Side-chain changes in a minibinder against a PPOX class F420-dependent oxidoreductase

The surface that the binder covers on its target, a PPOX class F420-dependent oxidoreductase from an Actinomycetota bacterium, combines a largely hydrophobic helix with neighboring strands and loops, and is dotted with arginines and lysines. The binder is a helical minibinder of 93 residues. All structures and binding effects described here are predicted by computation, and none has been measured.

Target sequence: MIIDDLAAGKYISLATFKKDGTRVATPVWVTREGDHLYVITEANSGKAKRLRNSPRAQVAACDMRGTVTGEVVDAEAVLLDAQGTKEVVARVDAKYGLMAKVFGLRGKIAGLMGKAPEQVGIRISLQPQ

Starting binder sequence: DTLKIILKGFDLLEEFYLNIDDEDKRDEIMDRLEEYVKKLEDISDDNKDYPLIEAFIATVEYYIAYGGDGIDVEVDLIIVKIFKKLVKKEIKK

Structure prediction before any mutation:
């Protein structure tokens, strides 16, 4: 299953689109629940802004630099509410262990500095091929 | 020695963040950071220094996944300094 291949590694390339159609792809940590992929980003990130305009997305397996290593698949990506985001954070914690703790420390320090950018979860649904 | 490798990695990561606005330096330093990640990934998870290995790798990977899409790295520099202090403390044991 293509979703199994996408969820097998640490990263996928998540491509989102500007209003003018420009494609922007960045690597993101990936988790899976059921028939969907889930990722976390910062609510003020470029990808979050682009997804507020359009749920159109493409995904592919990639390395940590974002170099695509597998097939590019059309998808729909939607931003999650606070409860959905909390659930994705929990899955990231379960999958990534100590890495998730470093991520949490960053949030704590940012908050103490008055720089508390909120996280937002993204649910990715693959489109039929 | 693993701890000394980790400390050199965090020194380099600090240099990376201090030069975040210089694209040529940033790219050069990231190439060297990837060499440290590859070297440290081979170390077994039952090594006594594994939590510090993971902290280094996770910090580099966080930037790759999130830091390059228009976010402020001031917090990340503080995190690097904290980890350097912890590694130095562990070396002195």
């Amino acid at each position: 299953m293509i979703i199994d291949d996408l969820a097998a590694g640490k990263y996928i390339s998540l491509a989102t689109f500007k209003k003018d159609g420009t494609r922007v792809a960045t690597p993101v940590w990936v988790t899976r629940e059921g028939d969907h992929l889930y990722v976390i980003t910062e609510a003020n990130s470029g990808k979050a802004k682009r997804l507020r305009n359009s749920p159109r997305a493409q995904v592919a397996a990639c390395d940590m630099r974002g170099t695509v290593t597998g097939e590019v698949v059309d998808a729909e990506a939607v931003l999650l509410d606070a409860q959905g985001t909390k659930e994705v954070v929990a899955r990231v914690d379960a999958k990534y262990g100590l890495m998730a703790k470093v991520f949490g420390l960053r949030g704590k320090i940012a908050g103490l500095m008055g720089k508390a950018p909120e996280q937002v979860g993204i649910r990715i649904s693959l489109q039929p091929q | 020695d693993t701890l000394k490798i980790i400390l050199k990695g965090f020194d380099l990561l600090e240099e990376f963040y201090l030069n975040i606005d210089d694209e040529d330096k940033r790219d050069e330093i990231m190439d060297r950071l990837e060499e440290y990640v590859k070297k440290l990934e081979d170390i077994s998870d039952d090594n006594k220094d594994y939590p510090l290995i993971e902290a280094f790798i996770a910090t580099v990977e966080y930037y790759i996944a999130y830091g390059g899409d228009g976010i402020d790295v001031e917090v990340d520099l503080i995190i690097v300094k904290i980890f350097k202090k912890l590694v130095k403390k562990e070396i002195k044991k």

Each round mutates the running best, which is initially the starting binder.

Round 1 introduces p.Thr59Ala in binder helix 3, where the threonine only grazes target Val102. The mutation is best read as neutral for predicted binding and is not kept. Alanine makes no lasting target contact, and there is probably little to lose here.

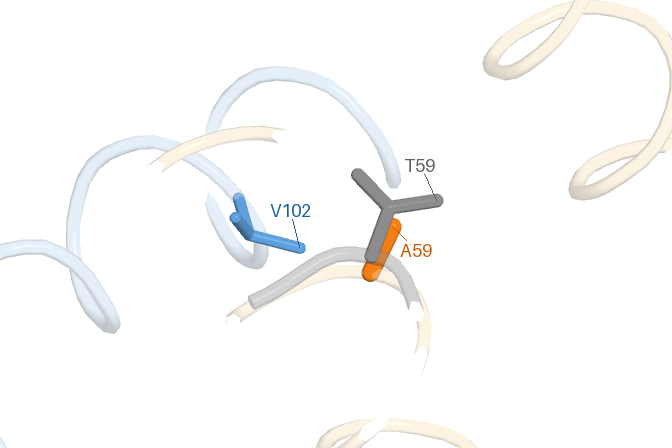
The p.Thr59Ala site beside target Val102, with the old side chain in gray, the new one in orange and the target in blue. Here and below, any dashes link polar atoms that lie close in one sampled model; the text counts only contacts that most of the models share.

Round 2 tests p.Glu34Tyr in helix 2. The glutamate lies against target Met64 and Arg65 and forms a salt bridge with the latter. Predicted binding after the mutation is on par with that of the running best, which stays. Tyrosine touches both residues without the salt bridge, so its ring may compensate for the lost charge.

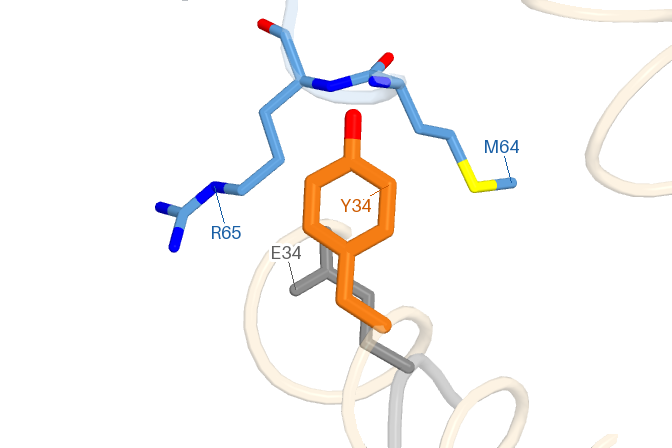
The p.Glu34Tyr site with target Met64 and Arg65.

Round 3 makes p.Asp69Glu at the end of helix 3. The aspartate hydrogen bonds to the target backbone at Gly46 and Lys47 and forms salt bridges with target Lys47 and Arg50. This variant's computed binding matches that of the running best, and it is set aside. Glutamate keeps the Lys47 backbone bond and the Arg50 bridge, which apparently suffice.

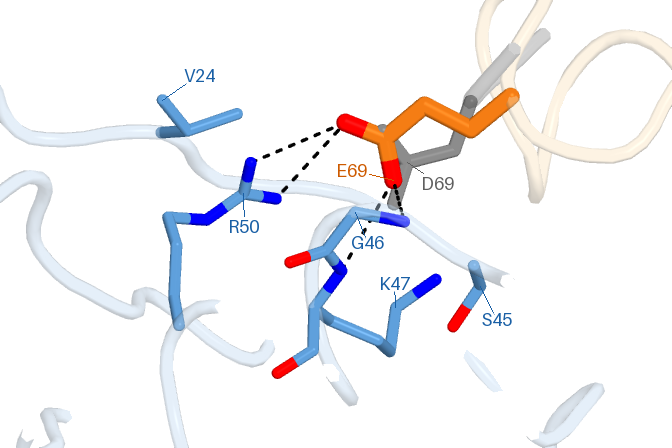
The p.Asp69Glu site with target Ser45, Gly46, Lys47 and Arg50.

Round 4 applies p.Glu34Asp, shortening the acid that meets target Met64 and Arg65. This counts as a neutral change in predicted binding and is not adopted. Aspartate hardly reaches either residue, suggesting that the original salt bridge contributes little.

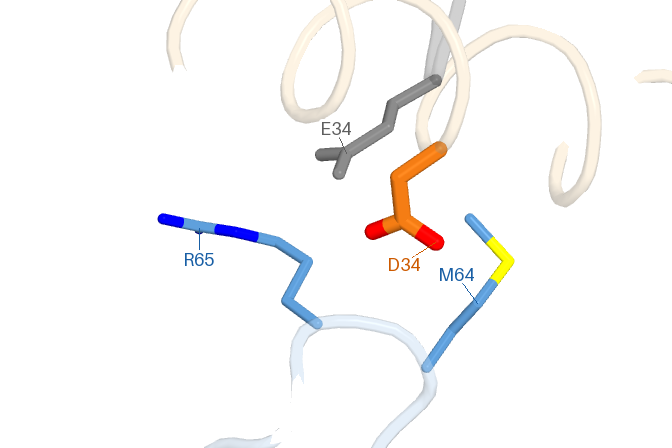
The p.Glu34Asp site with target Met64 and Arg65.

Round 5 introduces p.Ile79Leu in helix 4, where isoleucine rests on target Arg106. Modelled binding after the mutation is better than that of the running best, so leucine is carried forward. It lies against target Leu105 and Ile109, and binder Tyr66 gains a backbone hydrogen bond to target Thr41. Moving the side-chain branch outward probably suits the nonpolar face of the target helix.

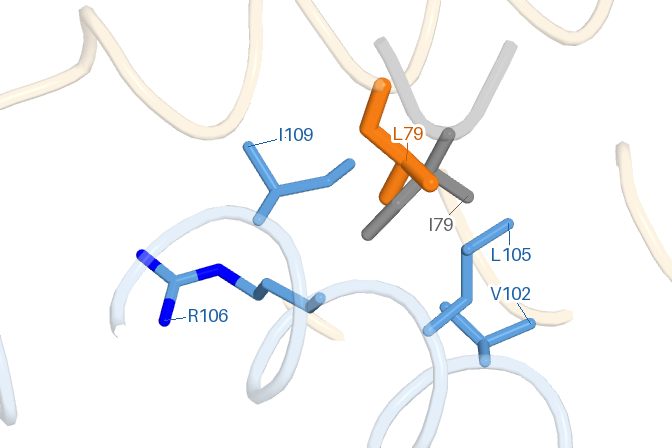
The p.Ile79Leu site with target Val102, Leu105, Arg106 and Ile109.

Round 6 tests p.Leu79Pro at this same contact with target Leu105 and Ile109. The variant is predicted to bind more weakly than the running best, and leucine stays. Proline touches both residues, but hydrogen bonds from binder Tyr62 to target Glu42 and from binder Asp69 to target Gly46 disappear. Lacking an amide hydrogen, proline may distort helix 4 and shift the wider interface.

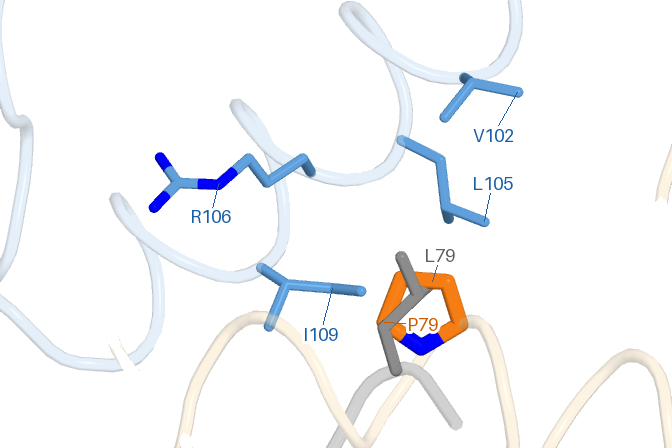
The p.Leu79Pro site with target Val102, Leu105, Arg106 and Ile109.

Round 7 combines p.Glu34Asn, p.Glu61Ser and p.Ile64Tyr. Binder Glu34 meets target Met64 and Arg65, and binder Ile64 touches target Tyr11 and Met64. Binder Glu61 makes a salt bridge, a hydrogen bond and a packing contact with target Lys10, Tyr11 and Trp29, respectively. The set amounts to an upgrade in predicted binding and is kept whole. Asn34 only brushes target Arg65, Ser61 sits against target Met64, and Tyr64 spans target Pro27, Met64 and Arg65. The broad ring may cover this patch better, but no mutation can be credited individually.

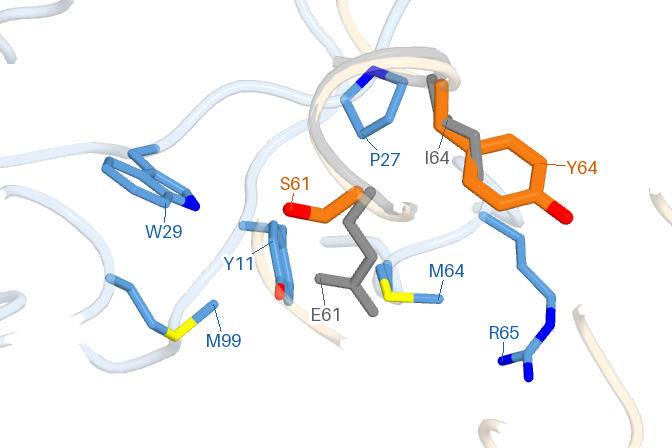
The p.Ile64Tyr and p.Glu61Ser sites, with the old binder overlaid on the new pose, near target Tyr11, Pro27, Trp29, Met64 and Arg65.

Round 8 makes p.Leu33Ile in helix 2, at a position with no persistent target contact. Computed binding after the mutation exceeds that of the running best, and it is retained. Isoleucine also stays off the target. Elsewhere, binder Ser61 gains a hydrogen bond to target Trp29, while binder Asp69 loses its links to target Lys47. These mixed changes do not explain the result.

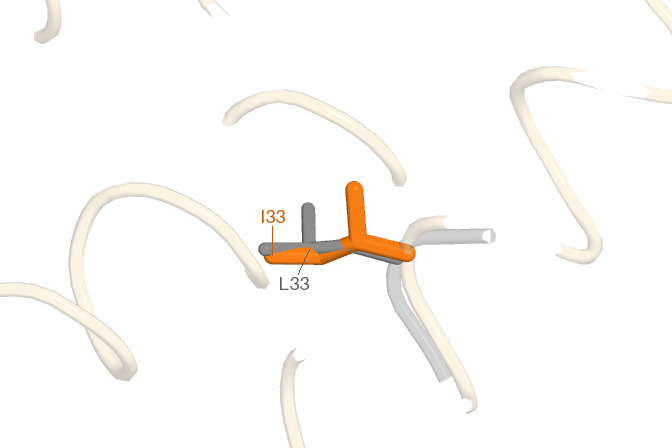
The p.Leu33Ile site, with no target residue near enough to draw.

Round 9 introduces p.Ile57Phe in helix 3, where isoleucine skims target Tyr11, Met64 and Met99. This variant's predicted binding is stronger than that of the running best, which it replaces. Phenylalanine settles on target Met64, and binder Tyr62 and Tyr66 gain contacts with target Glu42. Aromatic rings pair well with methionine, a plausible source of the gain.

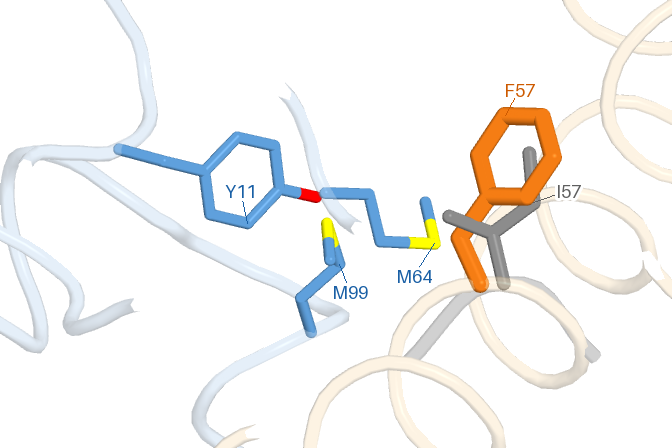
The p.Ile57Phe site with target Tyr11, Met64 and Met99.

Round 10 tests p.Asp76Trp in helix 4, where aspartate forms a salt bridge with target Arg106. The mutation is a large downgrade in predicted binding and is discarded. The binder cannot be placed reliably on the target, so no new contacts can be described. Loss of the charge pair is a likely cause, perhaps compounded by bulk.

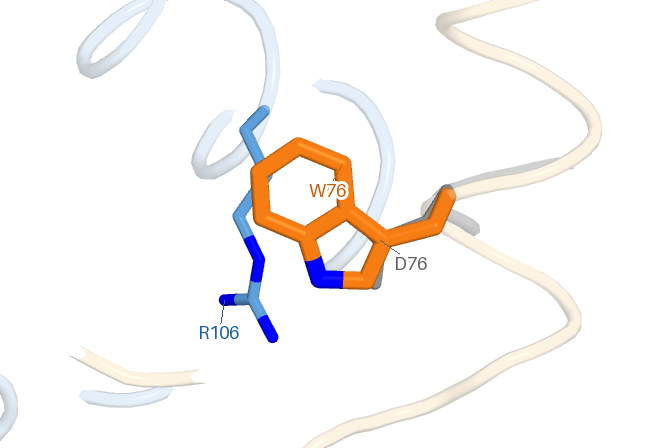
The p.Asp76Trp site with target Arg106.

Round 11 combines p.Val60Ala, p.Ala65Phe and p.Leu79Gln. Binder Val60 touches target Met64, the backbone of binder Ala65 hydrogen bonds to target Lys47, and binder Leu79 lies on target Leu105, Arg106 and Ile109. Expected binding after these mutations is far worse than that of the running best, and none is kept. Ala60 loses contact, and Phe65 scarcely reaches target Met64. Gln79 hydrogen bonds to the backbone of target Val102 but leaves target Leu105. Reduced hydrophobic packing may be responsible, although the individual effects cannot be separated.

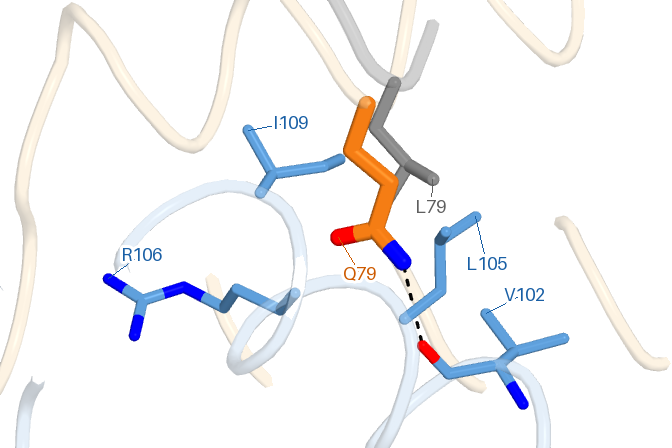
The p.Leu79Gln site with target Val102, Leu105, Arg106 and Ile109.

Round 12 makes p.Phe83Tyr in helix 4, where phenylalanine rests on target Val102. The variant's modelled binding is weaker than that of the running best, so it is dropped. Tyrosine touches target Val102 and Leu105, but binder Tyr62 and Tyr66 lose contacts with target Glu42, and binder Asp69 loses its bond to target Gly46. The added hydroxyl may nudge this particular design out of position.

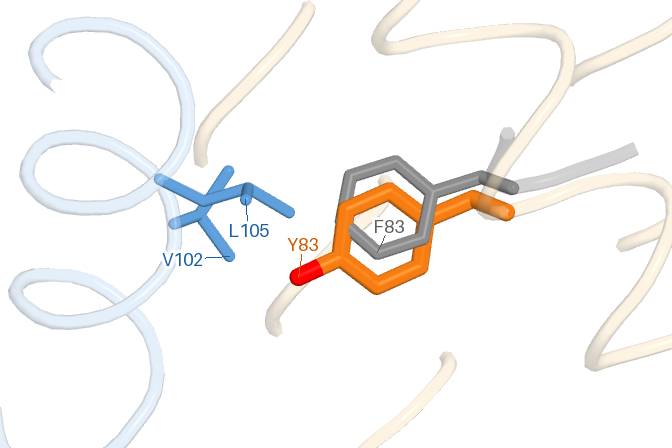
The p.Phe83Tyr site with target Val102 and Leu105.

Round 13 applies p.Asp76Gly to the aspartate paired with target Arg106. It represents a large downgrade in computed binding, and aspartate remains. Glycine has no stable target contact, and helix 3 loses contacts too. Because a tiny and a bulky replacement both fare so poorly, the missing salt bridge is the likeliest shared cause, though glycine may also loosen the helix.

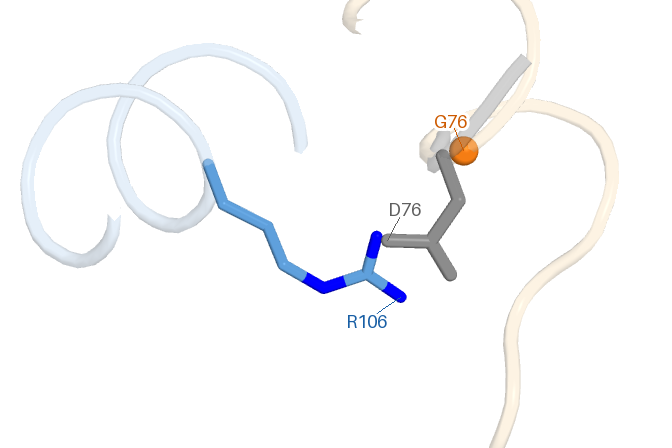
The p.Asp76Gly site with target Arg106.

Round 14 introduces p.Ala65Met in helix 3, where alanine meets target Lys47 through a backbone hydrogen bond. Predicted binding after the mutation is better than that of the running best, and methionine is carried forward. It preserves that bond and reaches target Tyr11, Val28, Trp29 and Phe103. Its flexible chain probably fills a largely aromatic recess that phenylalanine, tested alongside other mutations, does not engage.

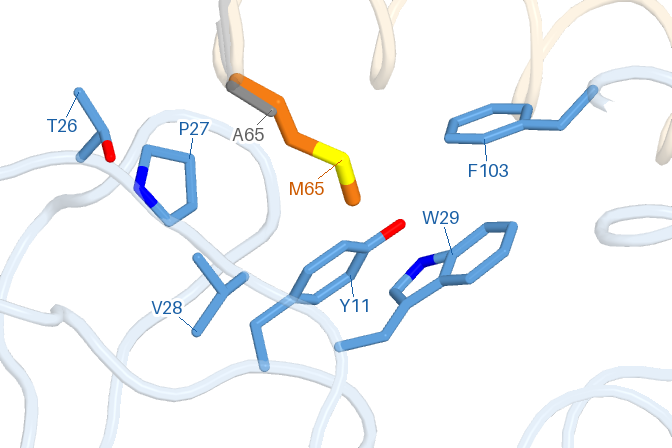
The p.Ala65Met site with target Tyr11, Val28, Trp29 and Phe103.

Round 15 combines p.Phe57Trp, p.Ile82Phe and p.Phe83His. Binder Phe57 lies on target Met64, binder Ile82 grazes target Ile109, and binder Phe83 rests on target Val102. This variant's predicted binding is level with that of the running best, which stands. Trp57 keeps the same partner, Phe82 gains target Leu105, and His83 makes only glancing contact. Gains and losses may cancel, or each may be small.

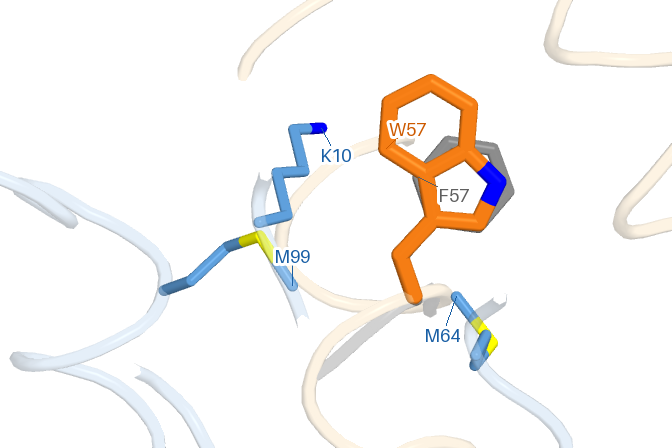
The p.Phe57Trp site with target Lys10, Met64 and Met99.

Round 16 repeats p.Phe83Tyr at the contact with target Val102, now with binder Met65 present. Here the mutation reads as neutral for predicted binding and is not kept. Tyrosine again touches target Val102 and Leu105, but the losses seen in round 12 do not recur. Binder Met65 may steady helix 3 enough for the hydroxyl to be tolerated.

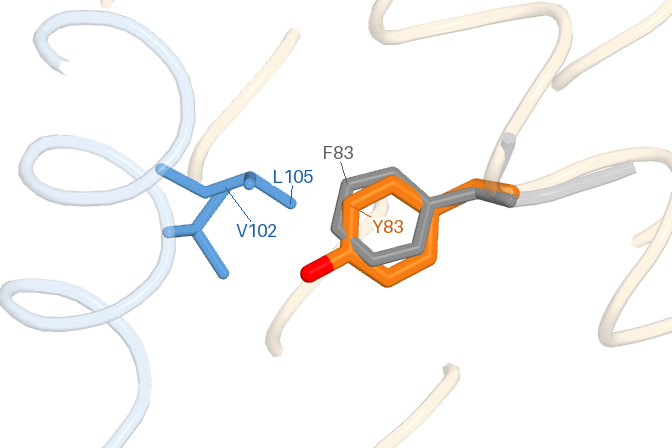
The p.Phe83Tyr site beside target Val102 and Leu105.

The best design overall comes from round 14 and carries p.Leu33Ile, p.Glu34Asn, p.Ile57Phe, p.Glu61Ser, p.Ile64Tyr, p.Ala65Met and p.Ile79Leu. Its predicted binding is far better than that of the starting binder, and its interface is modelled with confidence.

Final binder sequence: DTLKIILKGFDLLEEFYLNIDDEDKRDEIMDRINEYVKKLEDISDDNKDYPLIEAFFATVSYYYMYGGDGIDVEVDLILVKIFKKLVKKEIKK

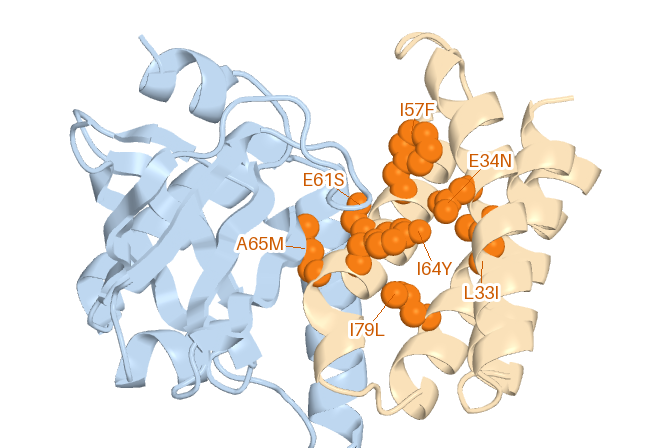
The whole final complex, with the target in pale blue, the binder in pale orange and side chains that differ from the start as orange spheres.

Against this target, the predictions favor an interface carried by binder helices 3 and 4. On helix 3, they favor an aromatic ring at position 57 against target Met64, and methionine at 65 among target Tyr11, Val28, Trp29 and Phe103. Binder Ser61 and Tyr64 are supported only as a set with Asn34. Binder Tyr62, Tyr66 and Asp69 supply hydrogen bonds around target Glu42 and Gly46, and several variants with weaker predicted binding lose some of these. On helix 4, the preferences are aspartate at 76 opposite target Arg106, leucine at 79 against target Leu105 and Ile109, and phenylalanine at 83, where tyrosine is at best neutral. On helix 2, position 34 is tolerant, and isoleucine is favored at 33 for reasons the contacts leave open. The predictions argue against removing the acid at binder position 76, placing proline at 79, or combining alanine at 60 with phenylalanine at 65 and glutamine at 79.